Target, a PilZ domain-containing protein from Exiguobacterium: MKIKRNESFRYQFDQPVSGEFYLVKEGRRTPVGSMKIHNLSPSGMAIATPLKLPIDRSMSIVVEFSLLPGLEPLKLNGRILHEKWLDDQRLYGILLETMKEEQQQIIDMIKQFVKTTS

Starting binder, a nanobody (VHH): EVQLVESGGGLVQPGGSLRLSCAASGRISSFKFVAWYRQAPGKGRELVAGIYKNGHTQYADSVKGRFTISRDNAKNTLYLQMNSLRPEDTAVYYCVAAYSYGISTSASYSEPGVYWGQGTLVTVSS

The predicted pose of the binder on its target:
């Protein structure tokens, strides 16, 4: 079963981190929207946005974030898996479609974030 | 509801100095990140210098050793001391205060919890 997450590392941000996203369906993209990243792992993330996002297997999401100001942003493809309601806001679970190199980039970016903000 | 007002910009010769100030209407110590960004003509906004809540500072490589960011929590004021100015430092300089760490260069202007000043022009020219 490919849907089950089996991750050894997921970082929870004390304060959500800003990023951007857009949706893609049949080669067409939406305007860029803003998001707040609540947690991040090499293969997944939880985001909040004021926009209501469709949970549609034919759509993909492209996320872009740097975690810290002035760092090179990471731009990743993913899929919206589910939504849940938490503390009067909608959280979306995102499966990140990452290769090994991108997974390592996420790990390194989180390590740098922790070093800088701790 | 948070207002930031920059001052101190102007025309200066190469090698000169300027000090920018940013007065905040809210408590500056409560933000996770306070910073100066700049935008040169025809370019996007870029981070110049920032102070994290824990006191850690960050500088763009192009300004390290020449610019110093500081804040005065009692006066709710953020400062940028700019020394050894060069023509490439010519830009509109913006004060930024944020309750989050991720500030996108393209979409962050209207982001909730991220506040921008109106900008102050610095021109470095002979």
């Amino acid at each position: 079963m490919k849907i089950k997450r089996n991750e050894s590392f997921r970082y929870q941000f004390d304060q959500p981190v800003s990023g951007e996203f857009y949706l893609v369906k049949e080669g067409r993209r939406t305007p860029v929207g803003s998001m707040k990243i609540h947690n991040l792992s090499p293969s997944g993330m939880a985001i909040a946005t004021p926009l209501k996002l469709p949970i549609d297997r034919s759509m993909s999401i492209v996320v872009e974030f740097s975690l810290l100001p002035g760092l090179e942003p990471l731009k990743l493809n993913g899929r919206i898996l589910h939504e849940k309601w938490l503390d009067d806001q909608r959280l979306y679970g995102i499966l990140l479609e990452t290769m090994k190199e991108e997974q390592q980039q996420i790990i390194d970016m989180i390590k740098q974030f922790v070093k800088t903000t701790s | 509801e948070v207002q930031l007002v920059e001052s101190g910009g102007g025309l200066v010769q190469p090698g000169g100095s300027l000090r920018l100030s940013c007065a905040a209407s809210g408590r500056i110590s409560s933000f996770k990140f306070v910073a100066w960004y700049r935008q040169a003509p025809g370019k996007g906004r870029e981070l110049v210098a920032g102070i994290y809540k824990n006191g850690h500072t960050q500088y763009a490589d192009s300004v390290k050793g020449r610019f110093t960011i500081s804040r005065d929590n009692a006066k709710n004021t953020l400062y940028l001391q700019m020394n050894s100015l060069r023509p490439e430092d010519t830009a509109v300089y913006y004060c930024v205060a944020a309750y989050s760490y991720g500030i996108s260069t393209s979409a962050s202007y209207s982001e909730p919890g991220v506040y921008w000043g109106q900008g102050t022009l610095v021109t470095v020219s002979s």

The site comprised the target's loop residues Gln15, Leu68 and Pro69, strand residues Ser18 and Lys36 with nearby Glu20, and the mostly helical end of the chain, Phe113 to Ser118. Numbering is sequential along each chain and follows no antibody scheme.

At the start, binder CDR1 met target Gln15 and Pro69, and framework Leu47 also lay against that proline. CDR2 spanned the target's Pro69 loop and chain end, while CDR3 reached target Ser18, Glu20, Lys36, Phe113 and Thr117. Each trial made one edit to the template, meaning the best design so far. All structures and outcomes were computed predictions and may not reflect real binding.

Trial 1 made mutant p.Ser104Pro in CDR3; predicted target binding was enhanced. The serine had hydrogen-bonded to target Glu20, whereas the proline made no lasting contact. Binder Gly102 also lost its backbone bond to target Ser18, but binder Leu47 reached target Gly70, and binder His56 bonded to the backbone of target Thr116. Proline restricts the backbone, so it may have favored a useful loop shape. The edit entered the template.

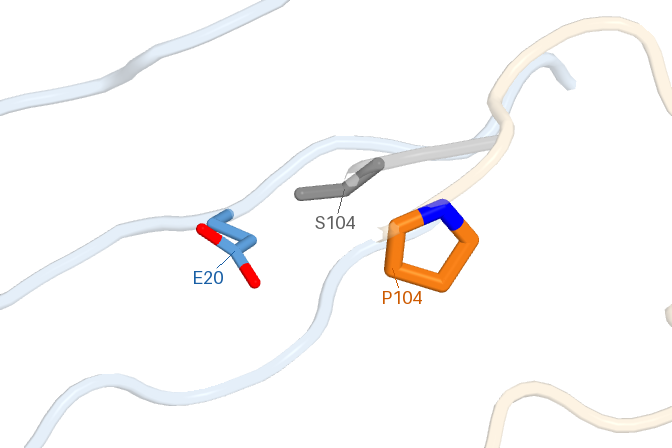
The p.Ser104Pro edit beside target Glu20, with the old side chain in gray, the new one in orange and target residues in blue. Only one of the repeated predictions is pictured each time, with dashes for its possible hydrogen bonds; the description keeps to bonds found in a majority of the models.

In trial 2, the complex bearing p.Tyr99Asn in CDR3 was predicted to be about as tight as the template's. The tyrosine had only grazed target Gln15, and the asparagine held no contact, so there was apparently little to lose. The edit was not kept.

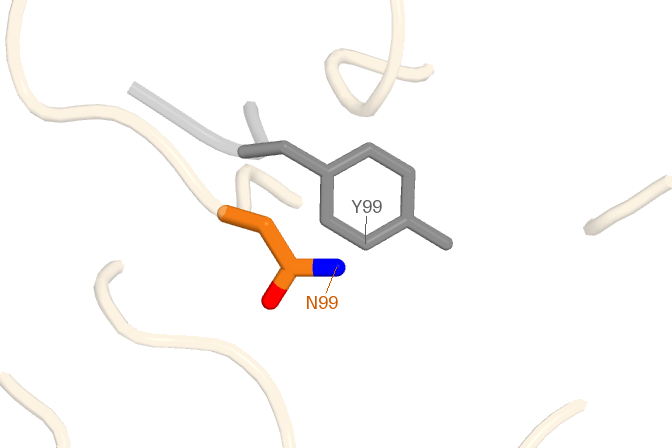
The p.Tyr99Asn edit, with no target residue near enough to draw.

After p.Tyr52Val in CDR2, trial 3 showed a large loss in predicted affinity relative to the template. The tyrosine had rested against target Leu68, Pro69 and Thr116, and with valine the binder could not be placed reliably. A short, branched side chain probably could not bridge the target's loop and helix. Tyr52 stayed.

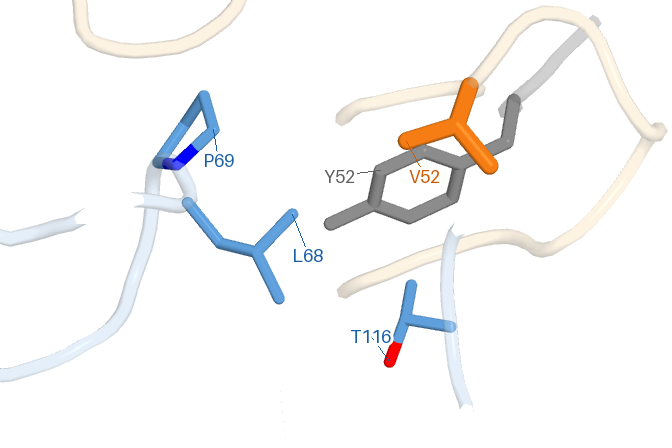
The p.Tyr52Val edit with target Leu68, Pro69 and Thr116.

In trial 4, p.Gln58Tyr in CDR2 raised predicted binding. The glutamine's hydrogen bond to the backbone of target Pro69 gave way to packing against target Gly70, whose lack of a side chain can let a flat ring lie close. The binder shifted, and its Leu47 left Gly70. Binder Tyr52 now bonded to the Pro69 backbone, while binder Ser100 met target Pro16 and bonded to target Ser18. The gain may have come from both the ring and the new seating. The edit was carried forward.

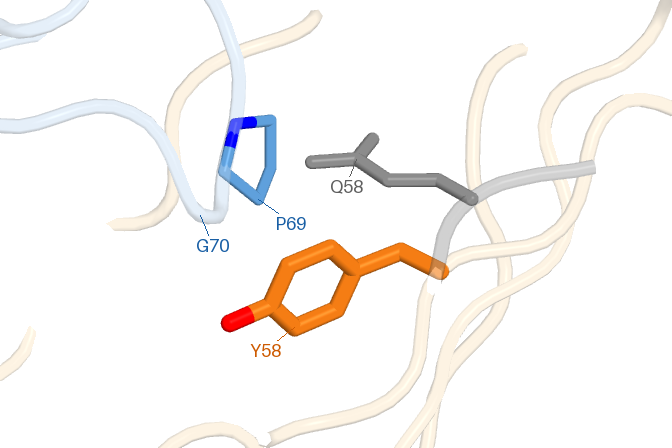
The p.Gln58Tyr edit with target Pro69 and Gly70.

Trial 5 made mutant p.Gly102Ile in CDR3; predicted target binding was greatly diminished. The glycine had lightly brushed target Ser18, Leu67 and Pro69, and the isoleucine variant gave no dependable binding position. A bulky, branched, nonpolar side chain may have fitted poorly beside the target's polar strand. The template was unchanged.

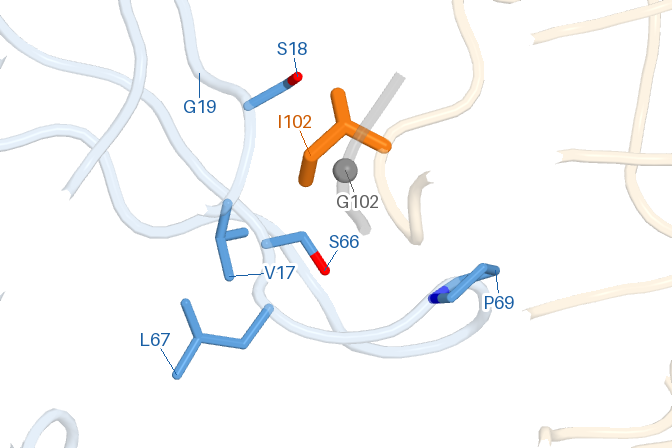
The p.Gly102Ile edit among target Val17, Ser18, Gly19, Ser66, Leu67 and Pro69.

In trial 6, the complex bearing p.Tyr58Trp was predicted to be looser than the template's. Both rings lay against target Gly70. Binder Asn54 gained contacts with target Lys115 and Thr116, and binder Tyr101 traded target Gln15 for Pro69, but binder Ser100 lost target Pro16 and Ser18. The larger ring perhaps disturbed the fit elsewhere, and the edit was dropped.

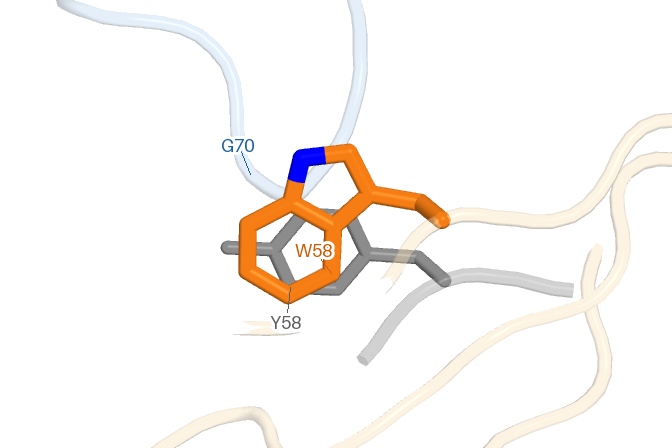
The p.Tyr58Trp edit with target Gly70.

After p.Tyr58Asn, the binder in trial 7 showed a large loss in computed affinity. A hydrogen bond to the backbone of target Gly70 replaced the ring's packing, and the binder moved. Its Tyr101 and Ile103 reached target Pro69 and its Ser106 bonded to target Glu20, while its Ser100 lost target Pro16 and Ser18 and its Tyr101 left target Gln15. As with glutamine, a backbone bond seemed worth less here than the tyrosine ring. Tyr58 stayed.

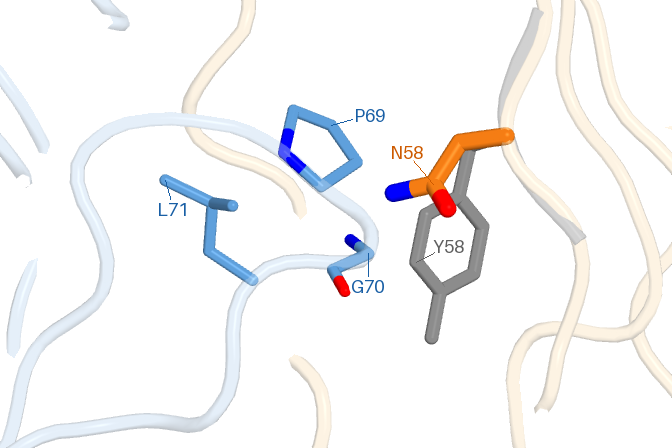
The p.Tyr58Asn edit with target Pro69, Gly70 and Leu71, the old binder overlaid on the new pose.

In trial 8, p.Gly102Asn raised predicted binding. Where glycine had only skimmed the target, asparagine nestled against target Val17 and Ser18 and hydrogen-bonded to the Pro16 and Ser18 backbones and the Ser18 side chain. The binder shifted, and its Ser100 gave up Pro16 and Ser18. Binder Asn54 gained a bond to the backbone of target Lys115 and packed against target Thr116, now bonding to it backbone to backbone. A small amide that both donates and accepts hydrogen bonds probably suited this strand as isoleucine had not. The edit joined the template.

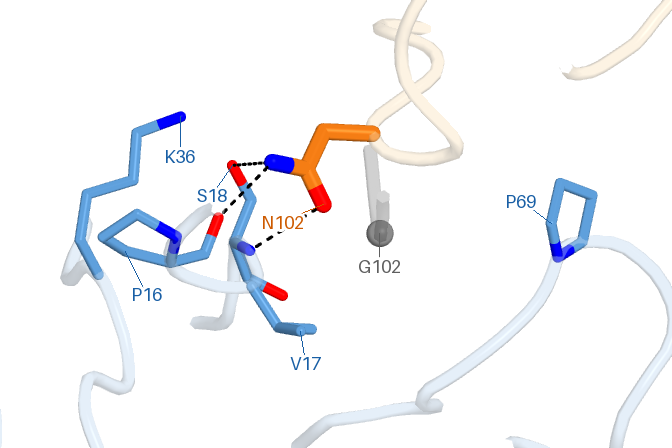
The p.Gly102Asn edit with target Pro16, Val17, Ser18, Lys36 and Pro69.

Trial 9 made mutant p.Lys32Tyr in CDR1; modelled target binding was sharply diminished. The lysine had hydrogen-bonded to target Gln15, whereas the tyrosine only leaned on it. In the shifted complex, binder Tyr52 lost its bond to target Pro69, binder Asn54 rearranged its bonds from target Lys115 and Thr116 to Thr116 and Ser118, and binder His56 met Thr116. The flexible lysine may have helped hold the binder in register, and it was retained.

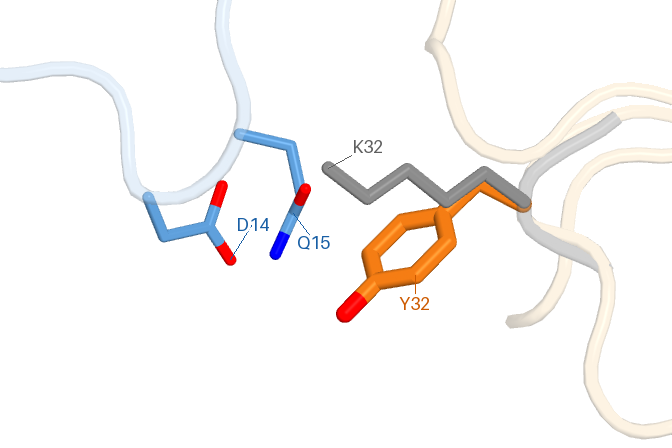
The p.Lys32Tyr edit with target Asp14 and Gln15, the old binder overlaid on the new pose.

In trial 10, the complex bearing p.Ser100Tyr in CDR3 was predicted to be far looser than the template's. The serine had made only glancing contact with target Gln15, yet tyrosine left the binder's placement uncertain. That contact did not explain the loss, though the ring may have lacked room. The edit was discarded.

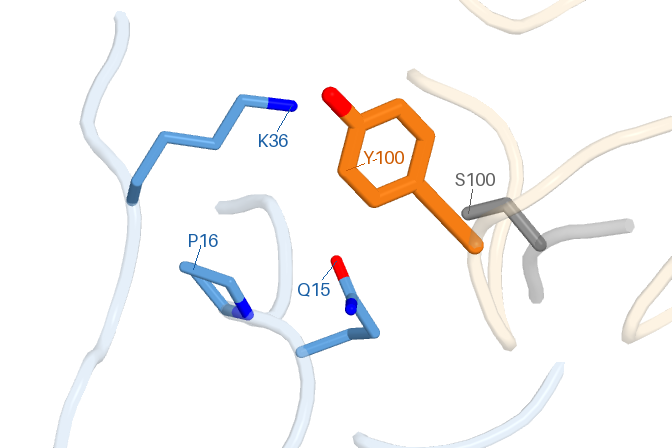
The p.Ser100Tyr edit with target Gln15, Pro16 and Lys36.

After p.Glu111Asp in CDR3, trial 11 showed a loss in predicted affinity. Both acids formed a salt bridge with target Lys36, so the contacts alone did not account for the difference. The longer glutamate may have reached the lysine with better geometry. Glu111 stayed.

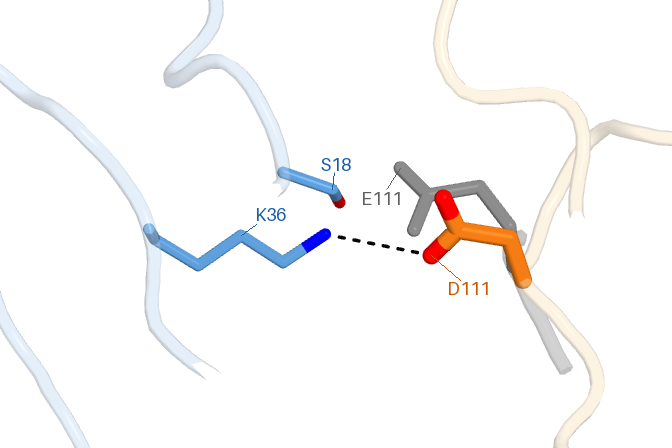
The p.Glu111Asp edit with target Ser18 and Lys36.

In trial 12, p.Phe33Ala in CDR1 lowered predicted binding greatly. The phenylalanine had lain against target Pro69, and alanine kept no stable contact. Binder Leu47 also left that proline, and binder Tyr52 packed on it but moved its hydrogen bond to target Gly70. Binder Asn54 lost its bond to target Lys115 and gained one to Thr116. Aromatic faces pair well with proline rings, and the rearrangement apparently could not replace that pairing. The template stood.

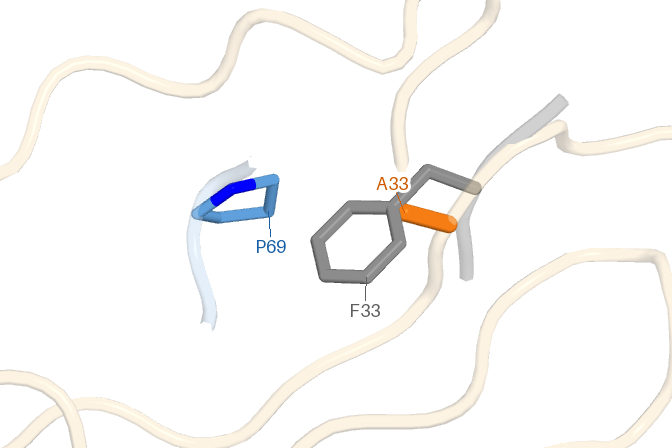
The p.Phe33Ala edit with target Pro69.

Trial 13 made mutant p.Glu111Ile; computed target binding was greatly diminished. The salt bridge to target Lys36 disappeared, and isoleucine made no lasting contact in its place. Together with the milder loss for aspartate, this suggested that the charge mattered most and the length refined the fit. The edit was dropped.

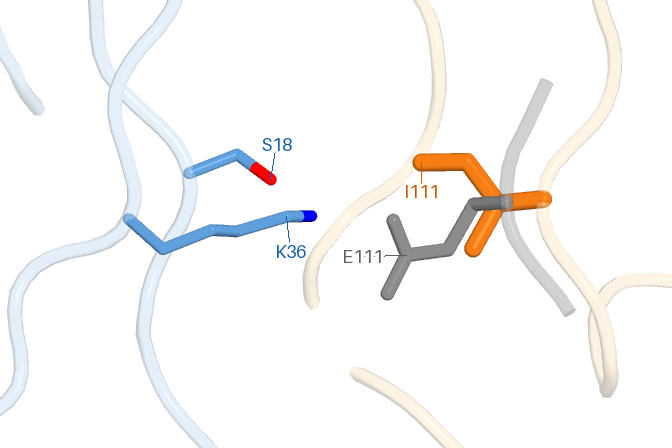
The p.Glu111Ile edit with target Ser18 and Lys36.

In trial 14, the complex bearing p.Tyr52Thr was expected to be far looser than the template's. The tyrosine had bonded to the backbone of target Pro69 and rested on target Thr116, while threonine yielded no trustworthy arrangement. Although it kept a hydroxyl, threonine presumably shared valine's lack of reach and ring surface. Tyr52 was retained.

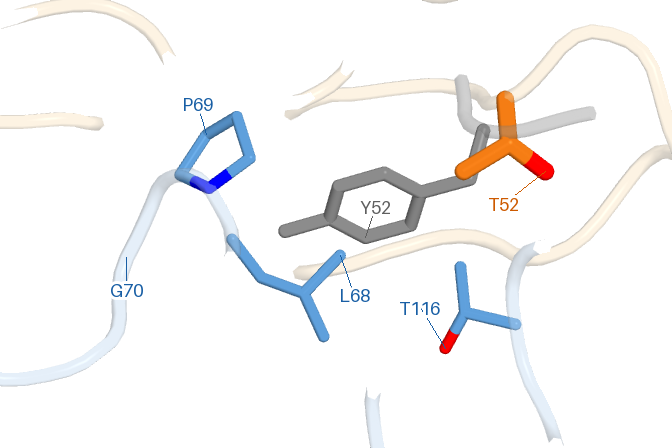
The p.Tyr52Thr edit with target Leu68, Pro69, Gly70 and Thr116.

After p.Phe33Ser, the binder in trial 15 showed a large loss in modelled affinity. Serine only grazed target Pro69, where the ring had packed. Binder Leu47 again left the proline, binder Tyr52 moved its bond to target Gly70, and binder Asn54 lost its bond to target Lys115. New contacts from binder Tyr58 to target Pro69 and binder Asn102 to the target Ser66 backbone apparently did not compensate. The edit was not kept.

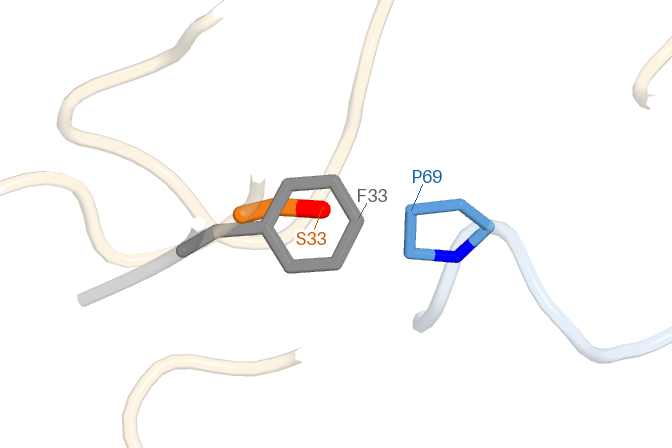
The p.Phe33Ser edit with target Pro69.

In trial 16, p.Asn102Asp lowered predicted binding sharply. Aspartate kept the contacts with target Val17 and Ser18 and added a salt bridge to target Lys36, but lost the bond to the target Pro16 backbone. A charged carboxylate cannot donate a hydrogen bond to a backbone carbonyl and is costly to strip of water, which may have outweighed the new charge pair. Asn102 stayed.

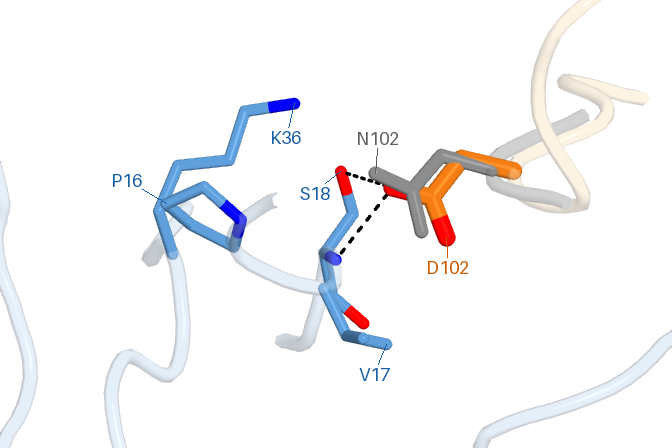
The p.Asn102Asp edit with target Pro16, Val17, Ser18 and Lys36.

Trial 17 made mutant p.Tyr109Asn in CDR3; predicted target binding was roughly preserved. Neither side chain touched the target consistently, which probably explained the tolerance. The template was left as it was.

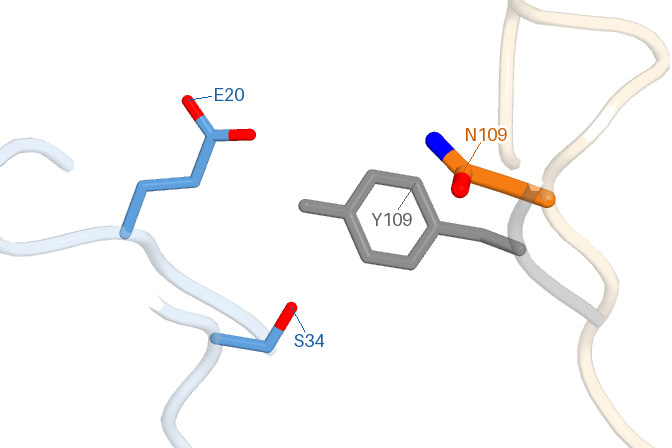
The p.Tyr109Asn edit with target Glu20 and Ser34.

In trial 18, the complex bearing p.Phe33Gly was predicted to be far looser than the template's. Glycine removed the side chain that had covered target Pro69, and the binder could no longer be positioned with confidence. As with alanine and serine, the missing ring was the likely cause. The edit was discarded.

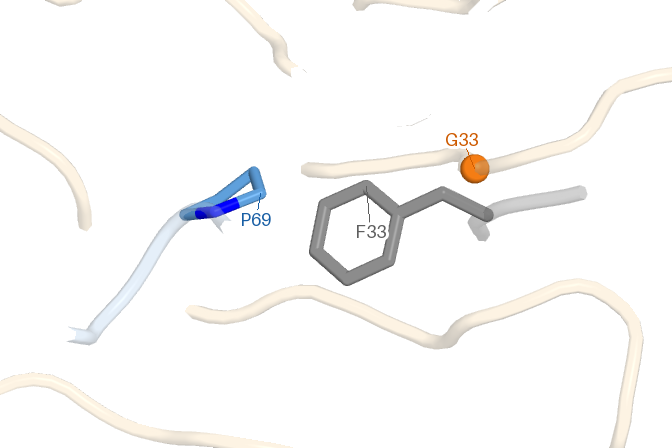
The p.Phe33Gly edit with target Pro69.

The best design was the template from trial 8, carrying p.Ser104Pro, p.Gln58Tyr and p.Gly102Asn. It was predicted to bind far better than the starting nanobody, with moderate confidence in the modelled interface.

Final binder: EVQLVESGGGLVQPGGSLRLSCAASGRISSFKFVAWYRQAPGKGRELVAGIYKNGHTYYADSVKGRFTISRDNAKNTLYLQMNSLRPEDTAVYYCVAAYSYNIPTSASYSEPGVYWGQGTLVTVSS

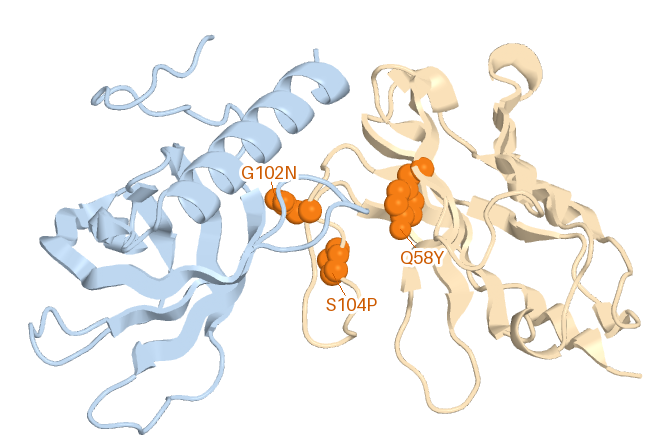
The whole final complex, with the target in pale blue, the binder in pale orange and the side chains that differ from the start as orange spheres.

Overall, the predictions favored a binder that surrounded the target's Leu68 to Gly70 loop with aromatic and nonpolar side chains. Binder Phe33, Leu47 and Tyr101 lay against target Pro69, binder Tyr52 linked that loop to target Thr116, and binder Tyr58 covered target Gly70, where tyrosine outperformed tryptophan and both amides. Binder Asn54 held the backbone at the target's helix end, although it, Leu47 and Tyr101 were never edited.

Across the rest of the site, the predictions favored matched polar groups: a neutral amide at binder position 102 for target Pro16 to Ser18, glutamate at 111 for target Lys36, and lysine at 32 for target Gln15. Proline was favored at binder position 104 without a lasting contact, while positions 99 and 109 tolerated asparagine. The predictions argued against small residues at binder positions 33 and 52, tyrosine at 32 or 100, isoleucine or aspartate at 102, and shortening or removing the acid at 111.